# Nanobody design against an ATP-binding protein from Chloroflexota

Target, the ATP-binding protein (possibly one domain of it): MPGNLRGQLEEARRRREVEQREFERQQAALHNGDIARGVHQRILIVGPCASGKSALVEALRQQGYNAHSAAQEHSHVKTMWLMNKPSHLIYLEVGIEAIKRRRNISWGAEYLQEENLRLAHARVHADCIINTDNLTPEQVVARALTFLHEAGLRE

Starting nanobody, numbered sequentially like the target: QVQLQESGGGLVQAGGSLRLSCTVSGRTFGIHKMGWFRQAAGKGREFVAAMRWETGGTYHTDSVKGRFTISKDSAKNTMYLQMNSLKPEDTAVYYCAHLTRTSSGNTNRRKYNWGQGTQVTVSS

A model of the two together, with the target as the first chain:
Amino acid sequence: MPGNLRGQLEEARRRREVEQREFERQQAALHNGDIARGVHQRILIVGPCASGKSALVEALRQQGYNAHSAAQEHSHVKTMWLMNKPSHLIYLEVGIEAIKRRRNISWGAEYLQEENLRLAHARVHADCIINTDNLTPEQVVARALTFLHEAGLRE
Amino acid sequence: QVQLQESGGGLVQAGGSLRLSCTVSGRTFGIHKMGWFRQAAGKGREFVAAMRWETGGTYHTDSVKGRFTISKDSAKNTMYLQMNSLKPEDTAVYYCAHLTRTSSGNTNRRKYNWGQGTQVTVSS
Repeated sequence: MPGNLRGQLEEARRRREVEQREFERQQAALHNGDIARGVHQRILIVGPCASGKSALVEALRQQGYNAHSAAQEHSHVKTMWLMNKPSHLIYLEVGIEAIKRRRNISWGAEYLQEENLRLAHARVHADCIINTDNLTPEQVVARALTFLHEAGLRE
Repeated sequence: QVQLQESGGGLVQAGGSLRLSCTVSGRTFGIHKMGWFRQAAGKGREFVAAMRWETGGTYHTDSVKGRFTISKDSAKNTMYLQMNSLKPEDTAVYYCAHLTRTSSGNTNRRKYNWGQGTQVTVSS
């Protein structure tokens, strides 16, 4: 059957998805081993591209929080974020006009909509949603810290 | 609207066990996340464990490293904290908490509502 290529491509895709999940599990295990510093609640930050996830993660880590991001906006598995087992989930929201200012892209609305679909499950379950459209990075950090302090997470 | 009643606290020897209960009453549909927190004398309130009600995920702070287990009985609208291998450092008032949503400026967040608390005292 010369048409067996489709089956081979589907098997390759399925294998990559399995490998991605295993990689994510390994990252979570290594991360749990890094929680020797006394702040052990895993804080996960998700949001579309250009929402500022990396900057917030770095700022929270500098203050001693066990903060991470996940590429939920690129995952076809709506519940991928649960594999990180976050005790607290922070969702960074961003509108298309803010993305255009940050990334200088011309077709972002449809792409943002697709990312928002992949993020929908995480958004429903987020413990904190911060709309970043008109906030500086420092203001985003301040909003996240307020939430974390109210949630009983010191520092 | 939602009311929380903790029970199960008390005095216990180091190495012993207790099970705390938190019964939820009132309007209980839409429960999203519940948790256990504690406050030792002279210290701030700290996160101990939480459960996402709908997805079943459970989470705990590292200081209770496999010694505490959070669980639920949905039929009884009751959340539990099984505390094993207790240490004097675990002495605190333990609070059950329910997340409610609040909104402030550019932020929409779930904020904990607290129960009355139950004392756990671990003697050496």

All structures and binding effects described here were predicted by computation, not measured in a laboratory.

## T55K/N108M/R109I

Predicted affinity was lower for T55K/N108M/R109I than for the starting design, the first parent. In the parent, binder T55 rested on target L82, N108 made a backbone hydrogen bond with target I129, and R109 lay against target C128 and F147 while pairing with E150. Isoleucine could not keep that salt bridge, but the candidate had no reliable pose to show which replacement mattered.

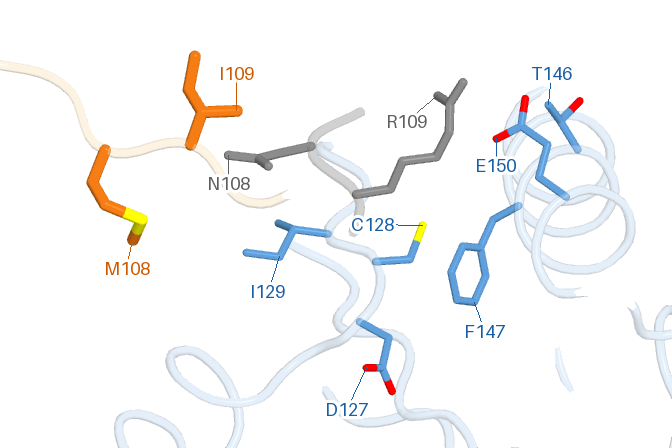
R109I and N108M near target I129, F147 and E150, with old side chains gray, new ones orange and target residues blue. Dashes in these pictures mark polar contacts in a single prediction; only those that persist from model to model count as bonds in the text.

## R52H/E54H

R52H/E54H was expected to be a much weaker binder. In CDR2, R52 had packed against target W81, hydrogen-bonded to the backbone of P86 and H125, and formed a salt bridge with D127; binder E54 only grazed target H125. No dependable pose emerged, but a shorter, mostly neutral histidine probably could not do the arginine's work.

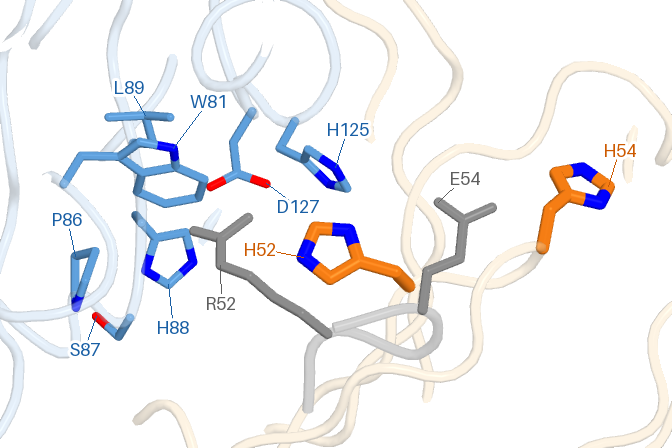
R52H and E54H near target W81, H125 and D127.

## K33R/G105R

The model found K33R/G105R less likely to bind. K33, in CDR1, had bonded to the backbone of target S87 and paired with D127, while binder G105 had no stable contact. Arginine preserved the charge at 33, so added bulk or the lost glycine flexibility may have mattered, although the pose was too uncertain to tell.

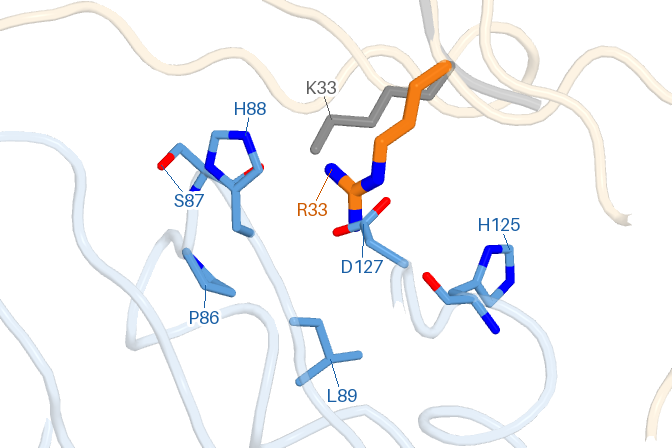
K33R near target S87 and D127.

## R52K/Y59K

Predicted affinity was far lower with R52K/Y59K, and the candidate could not be placed with confidence. Lysine kept the charge of binder R52 but lacked the flat guanidinium group that can donate hydrogen bonds in several directions. Y59K also removed a ring that had rested on target P86 and S87.

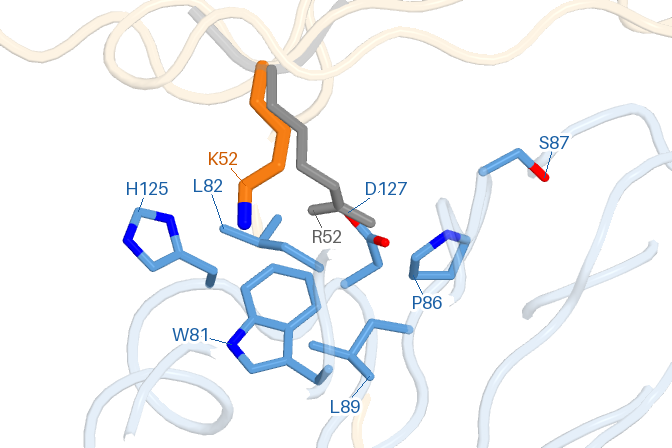
R52K near target W81, P86 and D127.

## N108S/R110M

N108S/R110M was predicted to be helpful and became the parent. Both CDR3 positions kept their backbone hydrogen bonds, S108 with target I129 and M110 with target D127. Methionine still packed against D127 but gave up the arginine's bonds to the backbone of target V124 and A126. The contacts did not explain the gain.

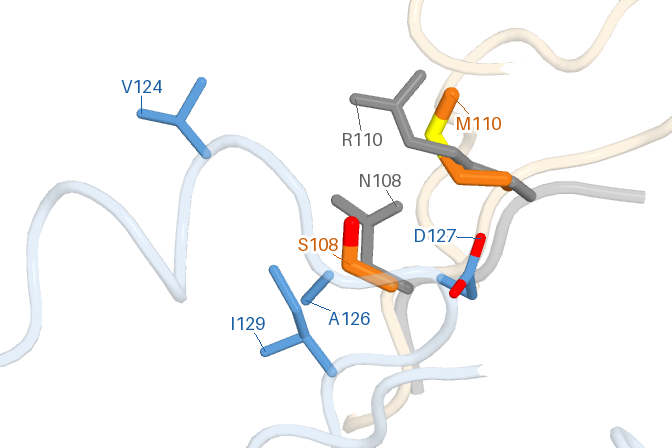
R110M and N108S near target V124, A126, D127 and I129.

## L99I/M110L

L99I/M110L was expected to be a much stronger binder and was carried forward. L110 lost the backbone bond to target D127 but packed against both D127 and F147, a hydrophobic ring well suited to leucine. Binder position 99 went from brushing D127 to no lasting contact. Elsewhere, binder R101 came near the like-charged target R123, and framework residues F37 and F47 left target A151 and Q41. The new packing plausibly helped, though L99I may have contributed by shaping the loop.

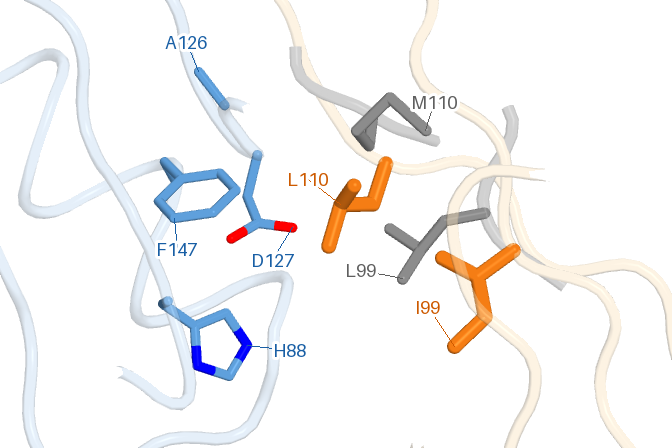
M110L and L99I near target D127 and F147.

## Y59W/T107I/Y112W

By the model, Y59W/T107I/Y112W was far less likely to bind. In a shifted pose, W59 kept target S87 but lost H88. T107 had packed against target I130 and R143, whereas I107 only skimmed I129, and W112 lost the tyrosine's faint touch on target A151. Binder R101 and N106 also lost hydrogen bonds to target R123 and N131, suggesting that CDR3 had been unseated.

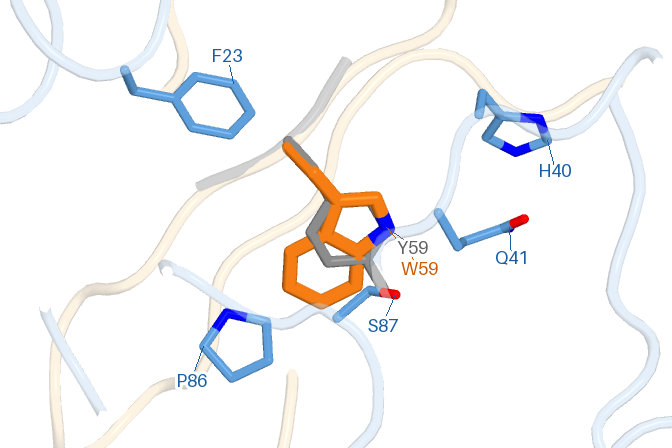
Y59W near target P86 and S87.

## G57L/Y59W/N106D

Predicted affinity was higher for G57L/Y59W/N106D, which became the parent. Where glycine had made no stable contact, L57 lay against target K85 and P86. D106 kept the backbone bond with target N131, packed on L135, and turned a hydrogen bond with R143 into a salt bridge. The pose moved, bringing binder I31 onto target V124 and H125 as binder H32 left H125 and D127. W59 again rested on target S87; its presence in both this candidate and the previous one suggested that the accompanying replacements made the difference.

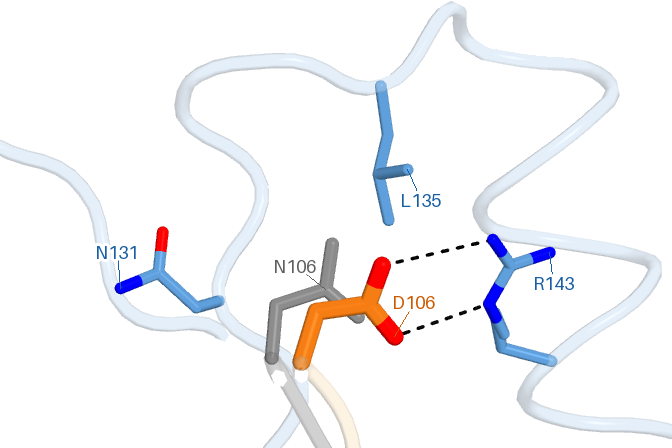
N106D near target N131, L135 and R143.

## I31Y/L57D/R101W

I31Y/L57D/R101W was predicted to be very harmful and gave no trustworthy pose. Binder R101 had hydrogen-bonded to the backbone of target R123, V124 and A126, a network tryptophan was unlikely to reproduce. The other replacements put a large ring where I31 had met target V124 and H125, and a charge where L57 had covered target K85 and P86.

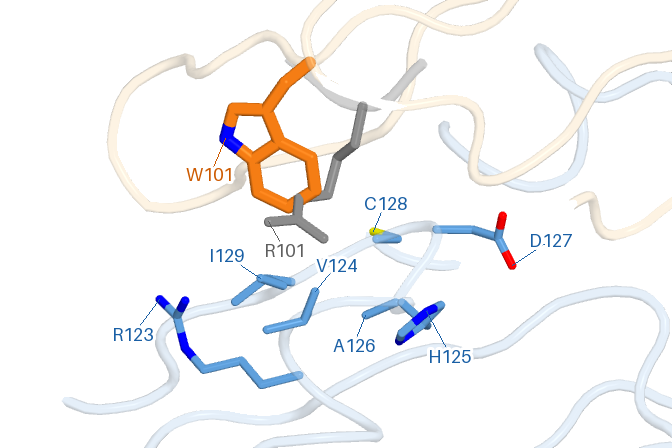
R101W near target R123, V124, A126 and D127.

## K33I/L110Q

K33I/L110Q was expected to be a weaker binder. I33 scarcely reached target D127, losing the lysine's salt bridge and its bond to the S87 backbone. Q110 kept the leucine's packing and added a hydrogen bond to D127. That apparently did not repay the lost charge pair, or the cost of placing a polar amide against target F147.

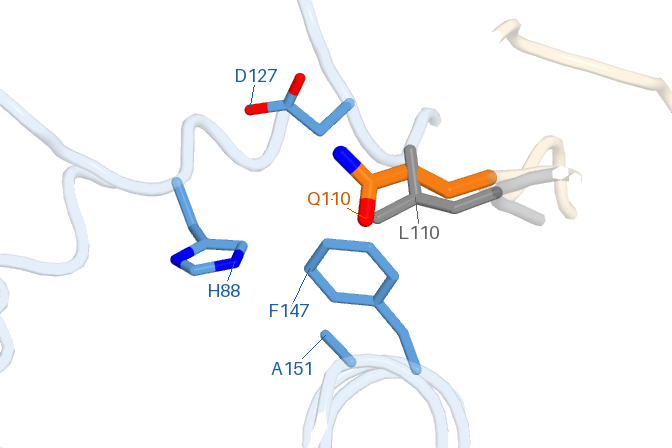
L110Q near target D127 and F147.

## R101Y/S108T

With R101Y/S108T, predicted affinity was much lower. Y101 bonded to target D127 and the A126 backbone but lost the arginine's bonds to R123 and V124. The branched T108 only brushed target C128 and I129, without the serine's backbone bond. The pose shifted and binder I31 lost its packing, so the new bonds seemed a poor exchange.

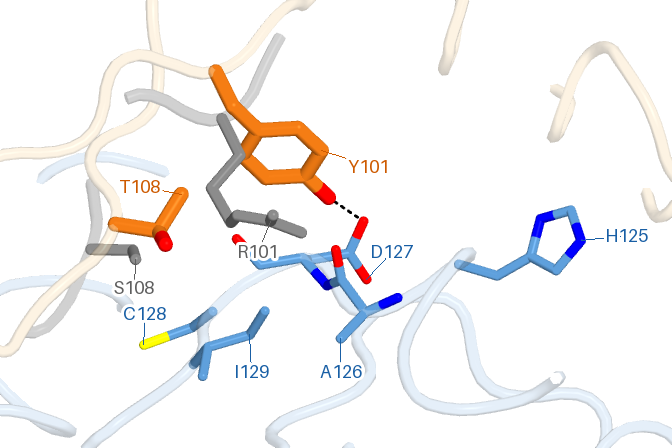
R101Y and S108T near target A126, D127, C128 and I129.

## R101L/T107L

R101L/T107L was less likely to bind, according to the model. L101 kept only the packing on target D127, and L107 met target R143 more loosely than threonine had. The nanobody moved, again drawing I31 off target V124 and H125. The arginine's backbone contacts were probably worth more than relief from its closeness to target R123.

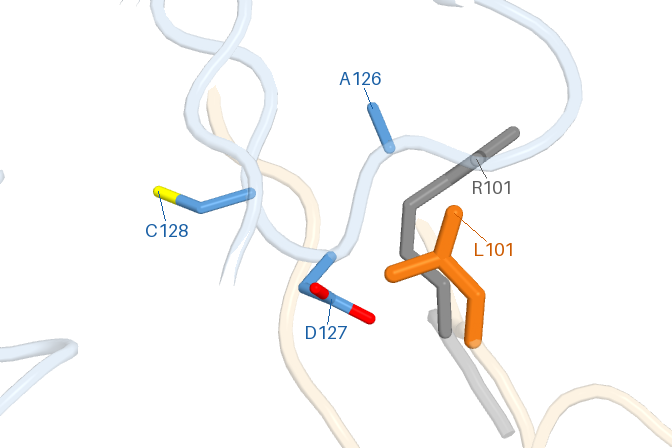
R101L near target A126 and D127.

## R52P/S108D

R52P/S108D was predicted to be strongly harmful. Proline made none of the contacts of binder R52, which in this parent included the backbone of target S87. D108 held its backbone bond with target I129 but left C128. In the altered pose, binder L57 and T107 also lost their packing, as though an anchor had been released.

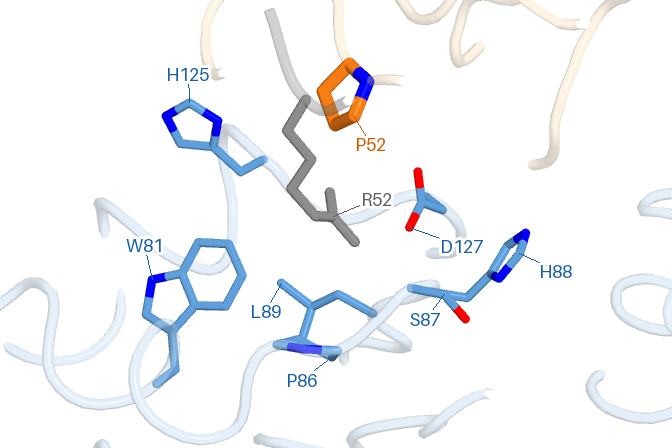
R52P near target W81, S87, H125 and D127.

## D106Q/S108I/R109K

D106Q/S108I/R109K left predicted affinity about the same, and the parent was kept. Q106 lost the salt bridge to target R143 and the backbone bond with N131, I108 merely packed on target I129, and K109 did not pair with target E150. The pose shifted, with binder H32 regaining target H125 and D127 as binder I31 let go. The contacts did not explain why these losses were tolerated.

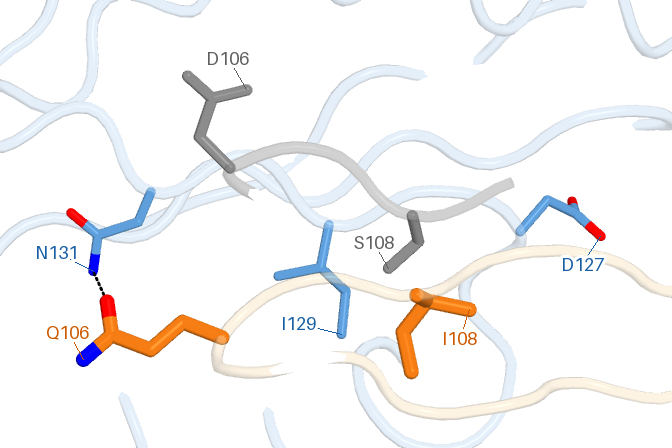
D106Q and S108I near target D127, I129 and N131.

## R52G/T107V

Predicted affinity was lower for R52G/T107V. V107 packed against target R143 just as threonine had, while G52 lost all the arginine's contacts, making it the likelier cause. The pose moved and binder T55 reached target H125, apparently without making up the loss.

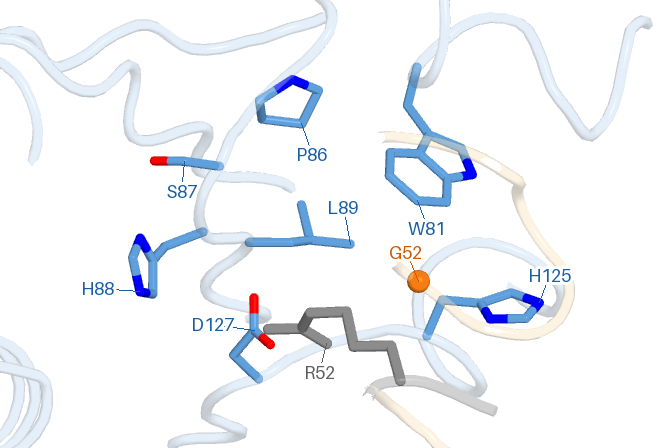
R52G near target W81, H125 and D127.

## R52H/Y112F

The model rated R52H/Y112F much less likely to bind. H52 only grazed target V124, leaving the arginine's site empty. Binder position 112 went from the edge of target E150 and A151 to packing on target F23 and L30, while binder I31 and L57 lost contacts. The new packing probably reflected a displaced nanobody more than a better fit.

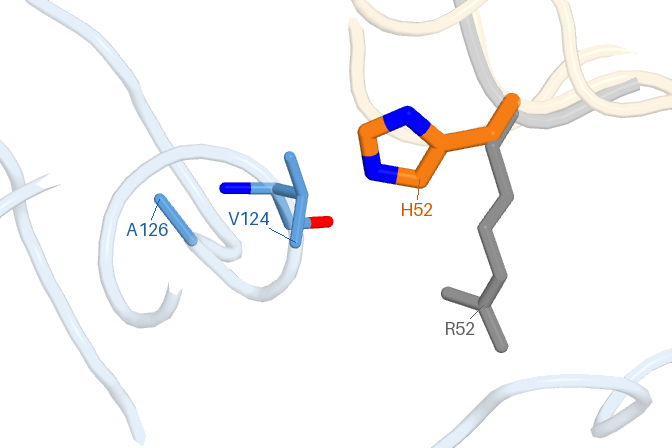
R52H near target V124 and A126.

## I31M/L57F/Y112M

I31M/L57F/Y112M was expected to be a far weaker binder. M31 lost target V124 and H125, M112 found no stable partner, and F57 kept target K85 but traded P86 for L82. With the pose shifted, binder R101, S108 and L110 each lost a contact. The replacements stayed hydrophobic, which suggested that shape also mattered.

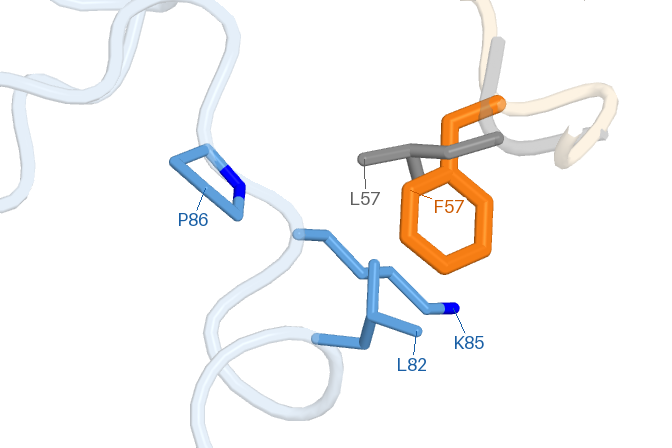
L57F near target L82, K85 and P86.

## What the predictions favored

The best design carried G57L/Y59W/L99I/N106D/N108S/R110L. Its interface was modelled with confidence, and its predicted affinity was far higher than at the start.

Final sequence: QVQLQESGGGLVQAGGSLRLSCTVSGRTFGIHKMGWFRQAAGKGREFVAAMRWETGLTWHTDSVKGRFTISKDSAKNTMYLQMNSLKPEDTAVYYCAHITRTSSGDTSRLKYNWGQGTQVTVSS

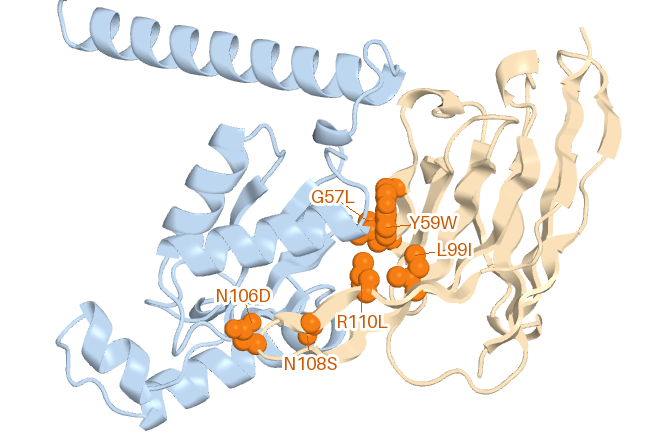
The final complex, with the target pale blue, the binder pale orange and the replaced side chains as orange spheres.

The predictions favored positive side chains around target D127, with binder K33 and R52 forming salt bridges to it, and R52 and R101 donating hydrogen bonds to exposed target backbone. Every candidate that replaced one of these was predicted to bind less well, even when the charge was kept, although each also carried other replacements.

Around that polar center, the model favored moderately sized aliphatic side chains on the binder: I31 on target V124 and H125, L57 on K85 and P86, and L110 on F147. Either tyrosine or tryptophan served at binder 59, beside target S87. In CDR3, the favored design placed D106 by target R143, a small S108 along the I129 strand, and R109 by E150, though these could be replaced together at little predicted cost.

The predictions argued against giving up the lysine and arginine anchors, and against extra bulk at binder 31 or 107, which appeared only in candidates expected to be weaker. New contacts were seldom predicted to help when those anchors were lost.